# Designing a minibinder against a Bacteroidota phosphoesterase

The target is a phosphoesterase from Bacteroidota, or possibly one domain of it.

Target sequence: MVKIGLLSDTHGFLPERVFELFKDVDEIWHAGDIGSLEVTDHLKAFKPLRAIFGNIDDQQIRSEFPEYLNFQIEDVSVSMTHIAGRPGRYSKHALEYIHQTKPTIFVCGHSHVLLVQQDKSKNLLWLNPGACGNKGFHSIQTALRFQINGSKIEQMEVIEFGKRSSLNNEDKK

Starting binder, 64 residues: QSKREYIKDMALSALEYYAKNVDDKEMAKYFKRKKEILKKDKGLSAFEAFDIHDENQELYEELQ

Predicted complex (target, then binder):
Amino acid sequence: MVKIGLLSDTHGFLPERVFELFKDVDEIWHAGDIGSLEVTDHLKAFKPLRAIFGNIDDQQIRSEFPEYLNFQIEDVSVSMTHIAGRPGRYSKHALEYIHQTKPTIFVCGHSHVLLVQQDKSKNLLWLNPGACGNKGFHSIQTALRFQINGSKIEQMEVIEFGKRSSLNNEDKK
Amino acid sequence: QSKREYIKDMALSALEYYAKNVDDKEMAKYFKRKKEILKKDKGLSAFEAFDIHDENQELYEELQ
């Protein structure tokens, strides 16, 4: 059994609560738009990290991380790339990756929209953890936490970090 | 239905943010118009809202 913390679109900001909320995960996945190597340096120091670059990442980040990952966790095949669309409207490159590797899990980011969806026609679970960082439009910073047990994906949880000022106030109460 | 409303609210919030933070004034007007159209649509599915958001997210990032 492998416990996963999945986040994306940090855009140079990593919420400190990641270290509390992912303390029991076995590895972390970052689905791109890292924004700063400081983000991935902190994540690597904390847990084993799998990361890809996104469309806003500069050449320094692109030299360290690939555009696409395909890997195996127990009996589950995973593909991860930043811009992939969604079930019913996959990008051309996402369709090619899906066709070549036939993954059980397909992970993306980019849209900043949290969505967990089964794609029955492709026999895969499509994951977008939403935006973890504080840049962009969103009112809620999000991530995903789940576990892989053999061929099964279990205990899918949405993590909400809240606004920076809200976190400080709630800590005092 | 609450998931549909959540995705629509995120799309609306994103369009407002894009309109306020993009340097190109004509694109700011474009994002404001898209927000008003989306806001009035009562039949929009979660996937239609996602598509509108994803398209405009890509454009916003190109203009940064």

The site consists mostly of loops. Initially, binder helix 1 lies against target V113 and F137, while helix 3 meets target R86, R89 and the stretch around S111. All structures and binding effects here are computed estimates that experiments would have to confirm.

Each candidate edits the parent sequence, meaning the best binder so far, and its edits carry forward only where stated.

## Helix 1 and the early part of helix 3

Q: Would the Y17→R candidate bind better or worse than the parent sequence?

A: Far worse, by prediction. Y17 rests on target F137, and the arginine candidate cannot be placed reliably. A flexible, charged side chain is probably a poor substitute for the ring.

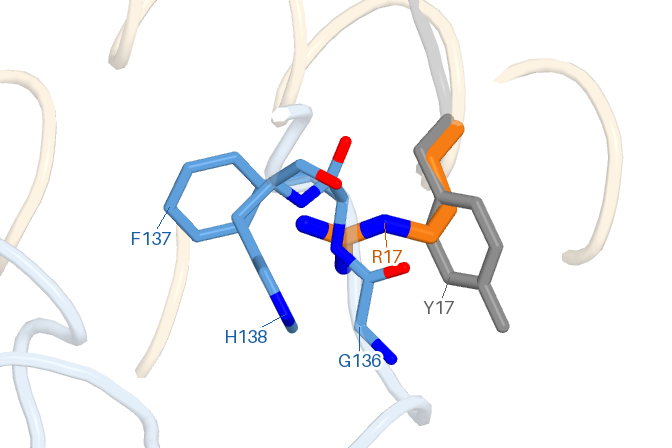
Y17→R laid onto the earlier pose, with the old side chain gray, the new one orange and target G136, F137 and H138 blue. The close-ups each come from a single predicted structure, whose polar contacts are dashed; the text follows the consensus of the predictions, so the two can differ.

Q: Does Y30→F + F47→M make a better or a worse binder?

A: A far better predicted binder, which becomes the parent sequence. Position 30 has no lasting target contact either way. M47 keeps target R86 but lets go of target Q117. Meanwhile, binder K3 reaches target L115, and binder Y6 meets target V113 and hydrogen-bonds to the target's L114 backbone. Helix 1 may be better seated, though neither edit can be credited alone.

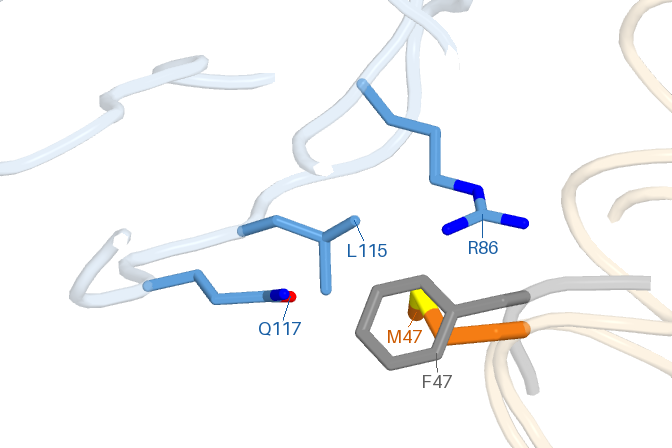
F47→M beside target R86, L115 and Q117.

Q: Would A14→G leave the design binding any differently?

A: Yes, it is expected to bind more weakly. Alanine's methyl group sits against target F137, which glycine only grazes. Glycine may also loosen the helix.

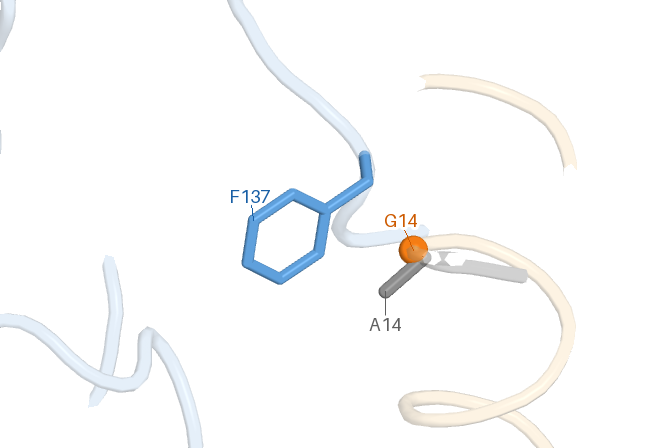
A14→G beside target F137.

Q: Would K3→L + F50→L bind better or worse than the parent sequence?

A: Worse, as modelled. L3 still meets target L115. L50 keeps target R86 and V113 but loses target S111, L115 and W126. The reduced coverage may outweigh a new contact between binder H53 and target V113, although the edits are not separated.

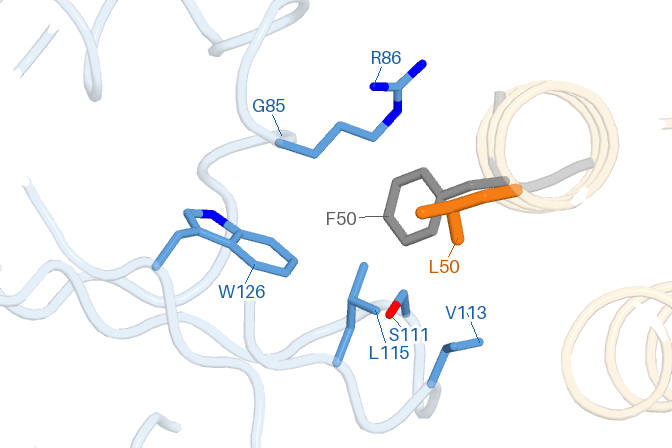
F50→L among target R86, S111, V113, L115 and W126.

Q: Is the binder better or worse with Y6→L?

A: Far worse, in the prediction. Y6 lies against target V113 and L114 and hydrogen-bonds to the latter's backbone. Leucine holds no steady contact, probably because it is shorter and lacks a hydroxyl.

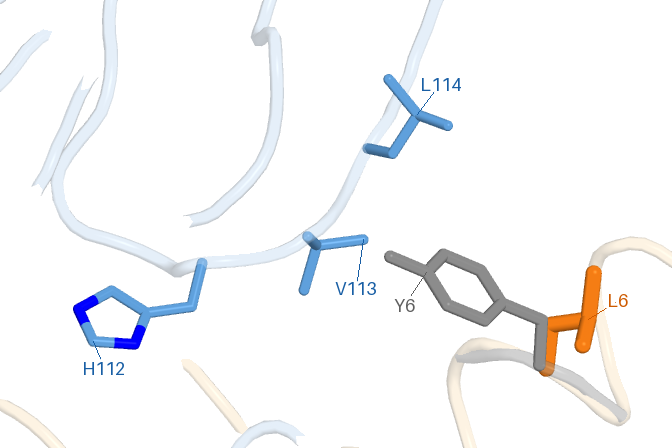
Y6→L near target H112, V113 and L114.

Q: Would Y18→M change how the design binds?

A: Yes, predicted binding weakens. Methionine only brushes target F137, where the tyrosine rested, and binder M10 loses target V113 and F137. A ring here may support the neighbouring packing too.

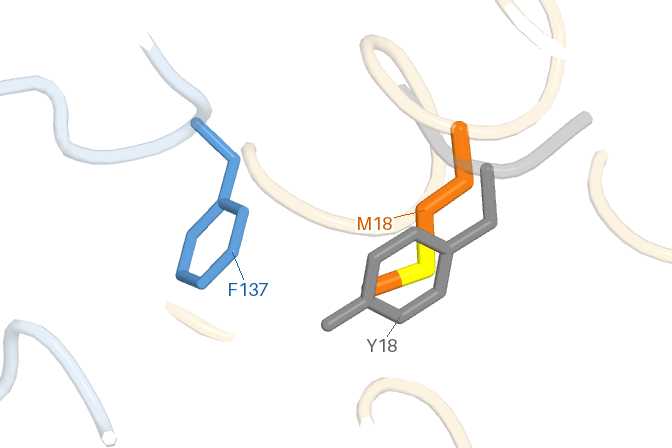
Y18→M beside target F137.

Q: Would M10→H + Y17→T bind better or worse than the parent sequence?

A: Far worse, as computed. H10 keeps methionine's partners, adds target H112 and hydrogen-bonds to the target's S111 backbone. T17 keeps target F137 but loses target G136. The contacts alone do not explain so large a drop; burying a polar histidine or removing the tyrosine ring could each contribute.

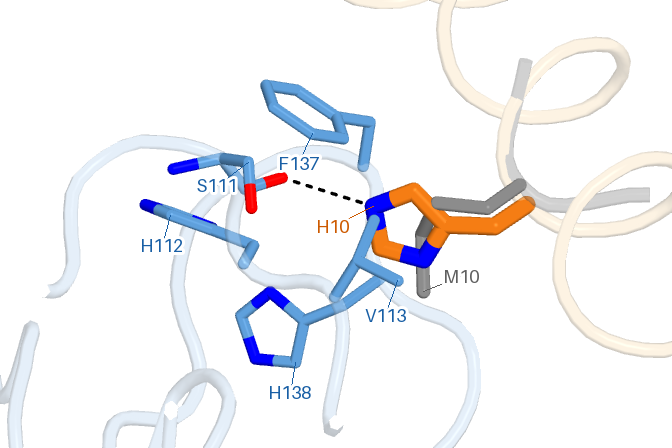
M10→H among target S111, H112, V113, F137 and H138.

## The target's histidine-bearing loop and its surroundings

Q: Does Q57→M give a better or a worse binder?

A: A better one by prediction, and it becomes the parent sequence. Methionine gives up glutamine's hydrogen bond to the target's H110 backbone but nestles against target H110, S111 and F137. Broader nonpolar packing seems worth more than that bond.

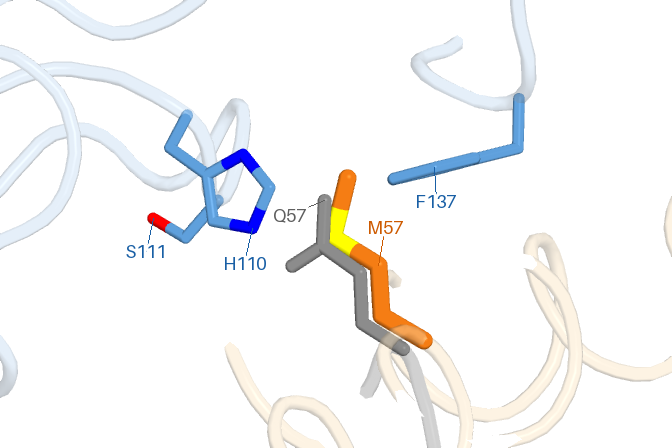
Q57→M beside target H110, S111 and F137.

Q: Would K20→I make any difference to binding?

A: Yes, modelled binding is weaker. K20 hydrogen-bonds to target N168, while isoleucine finds no lasting partner. Losing that polar link is the likely cost.

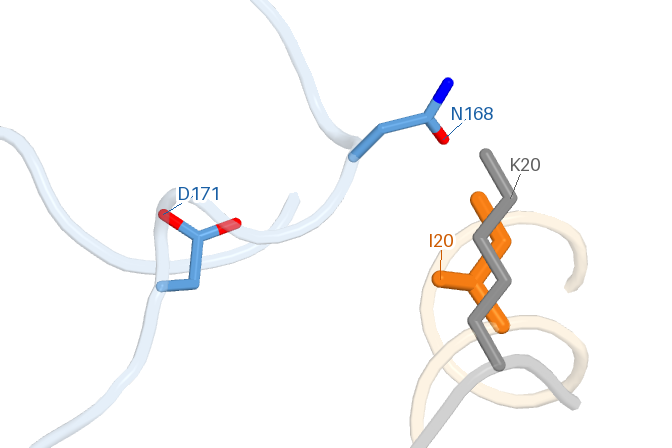
K20→I near target N168 and D171.

Q: Would Q1→M + K3→Q + F50→L + E61→D bind better or worse than the parent sequence?

A: Far worse, the prediction says. M1 only skims target I140, Q3 loosens from target L115, and L50 retains only target R86. Binder M47 loses target R86, and binder E55 its salt bridge to target R89. The gains apparently cannot compensate: D61 hydrogen-bonds to target H110, binder H53 meets target V113, and binder D54 pairs with target R86. F50→L is a suspect, but is never tested alone.

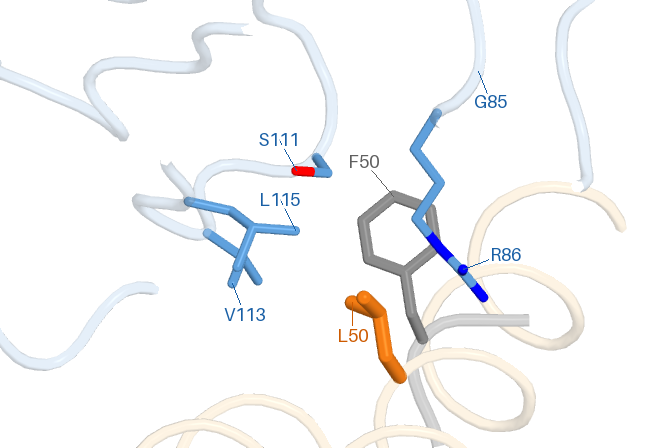
F50→L among target R86, S111, V113 and L115.

Q: Does A14→Y turn this into a better or a worse binder?

A: A far worse predicted binder. Tyrosine reaches target G136 and hydrogen-bonds to target H112, but the pose shifts. Although helix 3 gains contacts, binder M10 loses target V113, F137 and H138. The space beside target F137 seems to fit a methyl group much better than a ring.

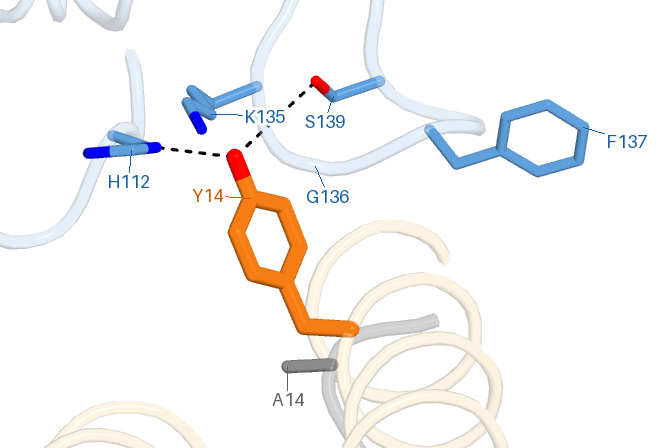
A14→Y near target H112, G136 and F137.

Q: Would E16→K leave the design binding any differently?

A: No, predicted binding is essentially unchanged. Neither side chain holds on to the target, which probably explains why reversing the charge is tolerated.

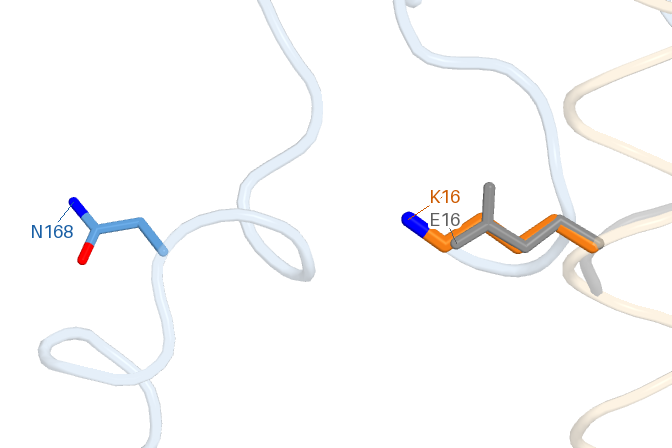
E16→K with target N168.

Q: Would K3→V + Y6→W bind better or worse than the parent sequence?

A: Far worse, as modelled. W6 preserves the packing and backbone hydrogen bond at target L114, but both it and binder F50 lose target V113. V3 scarcely reaches target L115. Keeping the hydrogen bond appears insufficient, though either edit could be responsible.

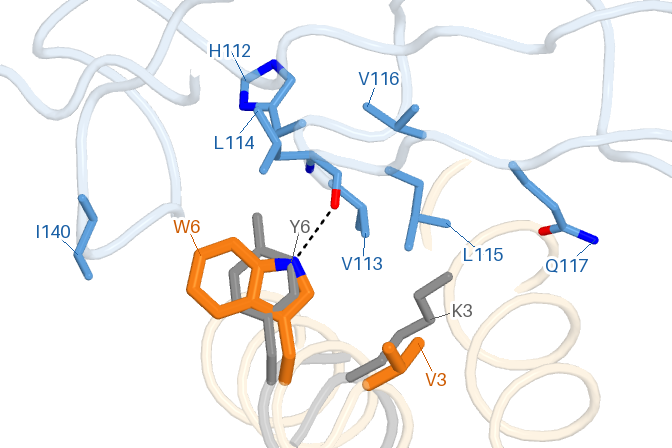
K3→V + Y6→W near target V113, L114 and L115.

## Helix 3 and the target's arginines

Q: Is the binder better or worse with F50→M?

A: Far worse, by computation. M50 loses target S111, binder K3 loses target L115, and binder M47 loses target R86. Binder H53, D54 and E61 gain contacts with target V113, R86 and H110 respectively. In this parent sequence, the rigid ring may hold the surrounding packing together.

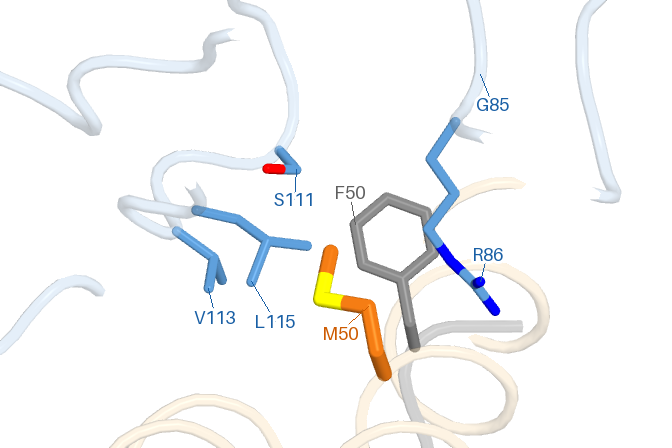
F50→M among target R86, S111, V113 and L115.

Q: Would Y18→F + F50→M + D54→L + E61→D change how the design binds?

A: Yes, it is predicted to bind more strongly and becomes the parent sequence. F18 keeps a ring on target F137. M50 retains target R86 and V113 but loses target S111 and L115. L54 settles against target G85 and R86, where aspartate had no steady contact, and D61 hydrogen-bonds to target H110. Binder M10 adds target H112, and binder S13 adds target F137. Since F50→M alone fares badly, context matters: L54 may supply compensating packing, but no candidate isolates it.

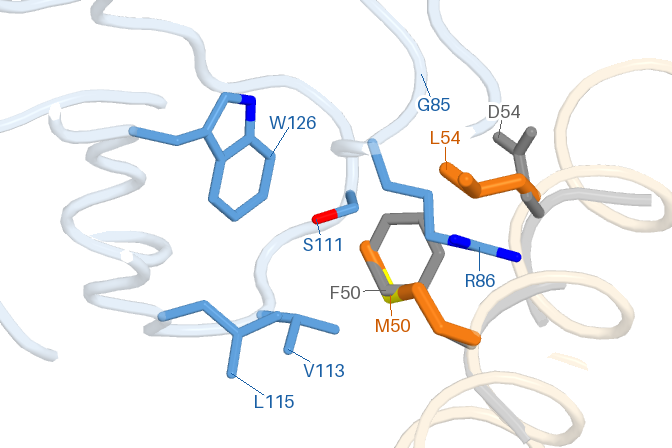
F50→M + D54→L near target G85, R86 and V113.

Q: Would E55→Y bind better or worse than the parent sequence?

A: Neither; the prediction is about the same. The salt bridge to target R89 disappears, as does binder D61's hydrogen bond to target H110, suggesting that neither is essential.

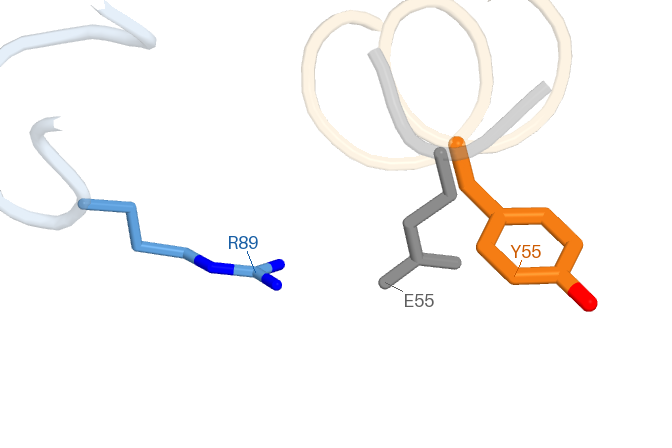
E55→Y beside target R89.

Q: Does A49→F make a better or a worse binder?

A: Neither; modelled binding stays comparable. Position 49 has no lasting target contact with either side chain, so there is presumably room for the ring. Binder M10 loses target H112 at no apparent cost.

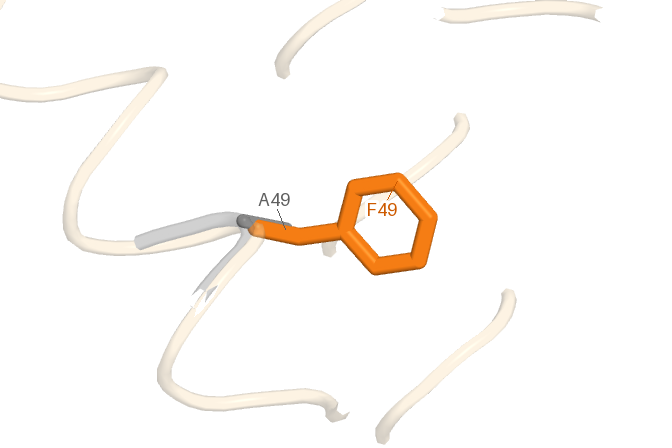
A49→F, with no target residue close enough to draw.

## Around target V113 and F137

Q: Would Y6→I + A14→N leave the design binding any differently?

A: Yes, predicted binding is far weaker, and no reliable pose emerges. The edits replace the tyrosine that grips target V113 and L114 and put a larger, polar residue at the position facing target F137. Either could be damaging.

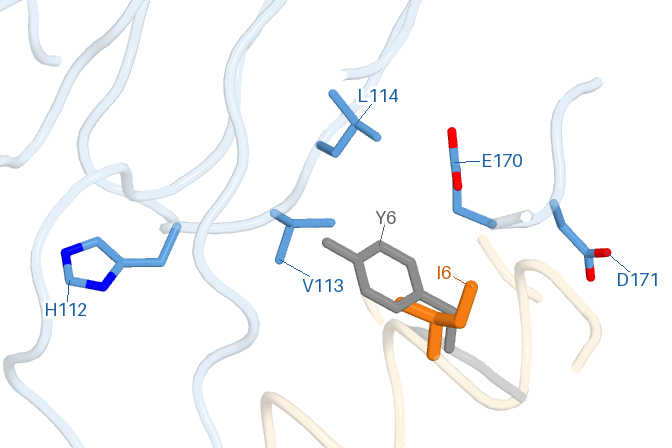
Y6→I with target H112, V113 and L114.

Q: Would M57→N bind better or worse than the parent sequence?

A: Worse, as computed. Methionine spans target H110, S111 and F137, whereas asparagine only grazes target H110 and F137. As the comparison with glutamine also suggests, a long nonpolar chain seems to suit this spot.

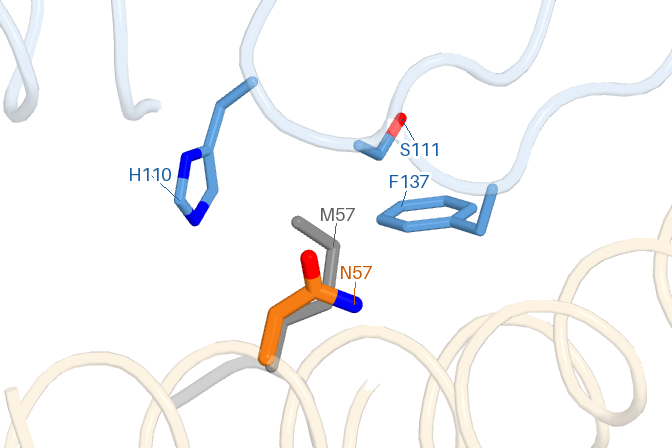
M57→N beside target H110, S111 and F137.

## The whole interface

The best design carries Y18→F + Y30→F + F47→M + F50→M + D54→L + Q57→M + E61→D. It is predicted to bind far better than the start, with a confidently modelled interface.

Final sequence: QSKREYIKDMALSALEYFAKNVDDKEMAKFFKRKKEILKKDKGLSAMEAMDIHLENMELYDELQ

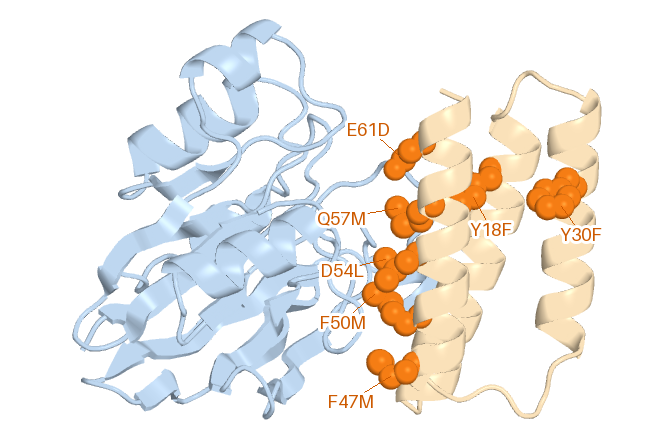
The final complex, with the target pale blue, the binder pale orange and side chains that differ from the start as orange spheres.

The predictions favor a binder that surrounds target F137 with largely nonpolar side chains: aromatic rings at 17 and 18, methionines at 10 and 57, and a small alanine at 14. They also favor tyrosine at 6, which both covers target V113 and hydrogen-bonds to the target's L114 backbone, and lysine over isoleucine at 20.

Around target R86, the favored arrangement is packing from binder positions 47, 50 and 54, with binder D51 forming salt bridges to target R86 and R89. Position 50 prefers phenylalanine when edited alone; methionine succeeds only alongside other edits, including L54. Positions 16, 49 and 55 tolerate the replacements tried.

The predictions argue against glycine or bulk at 14, losing the rings at 6, 17 or 18, and trading close packing for an extra hydrogen bond.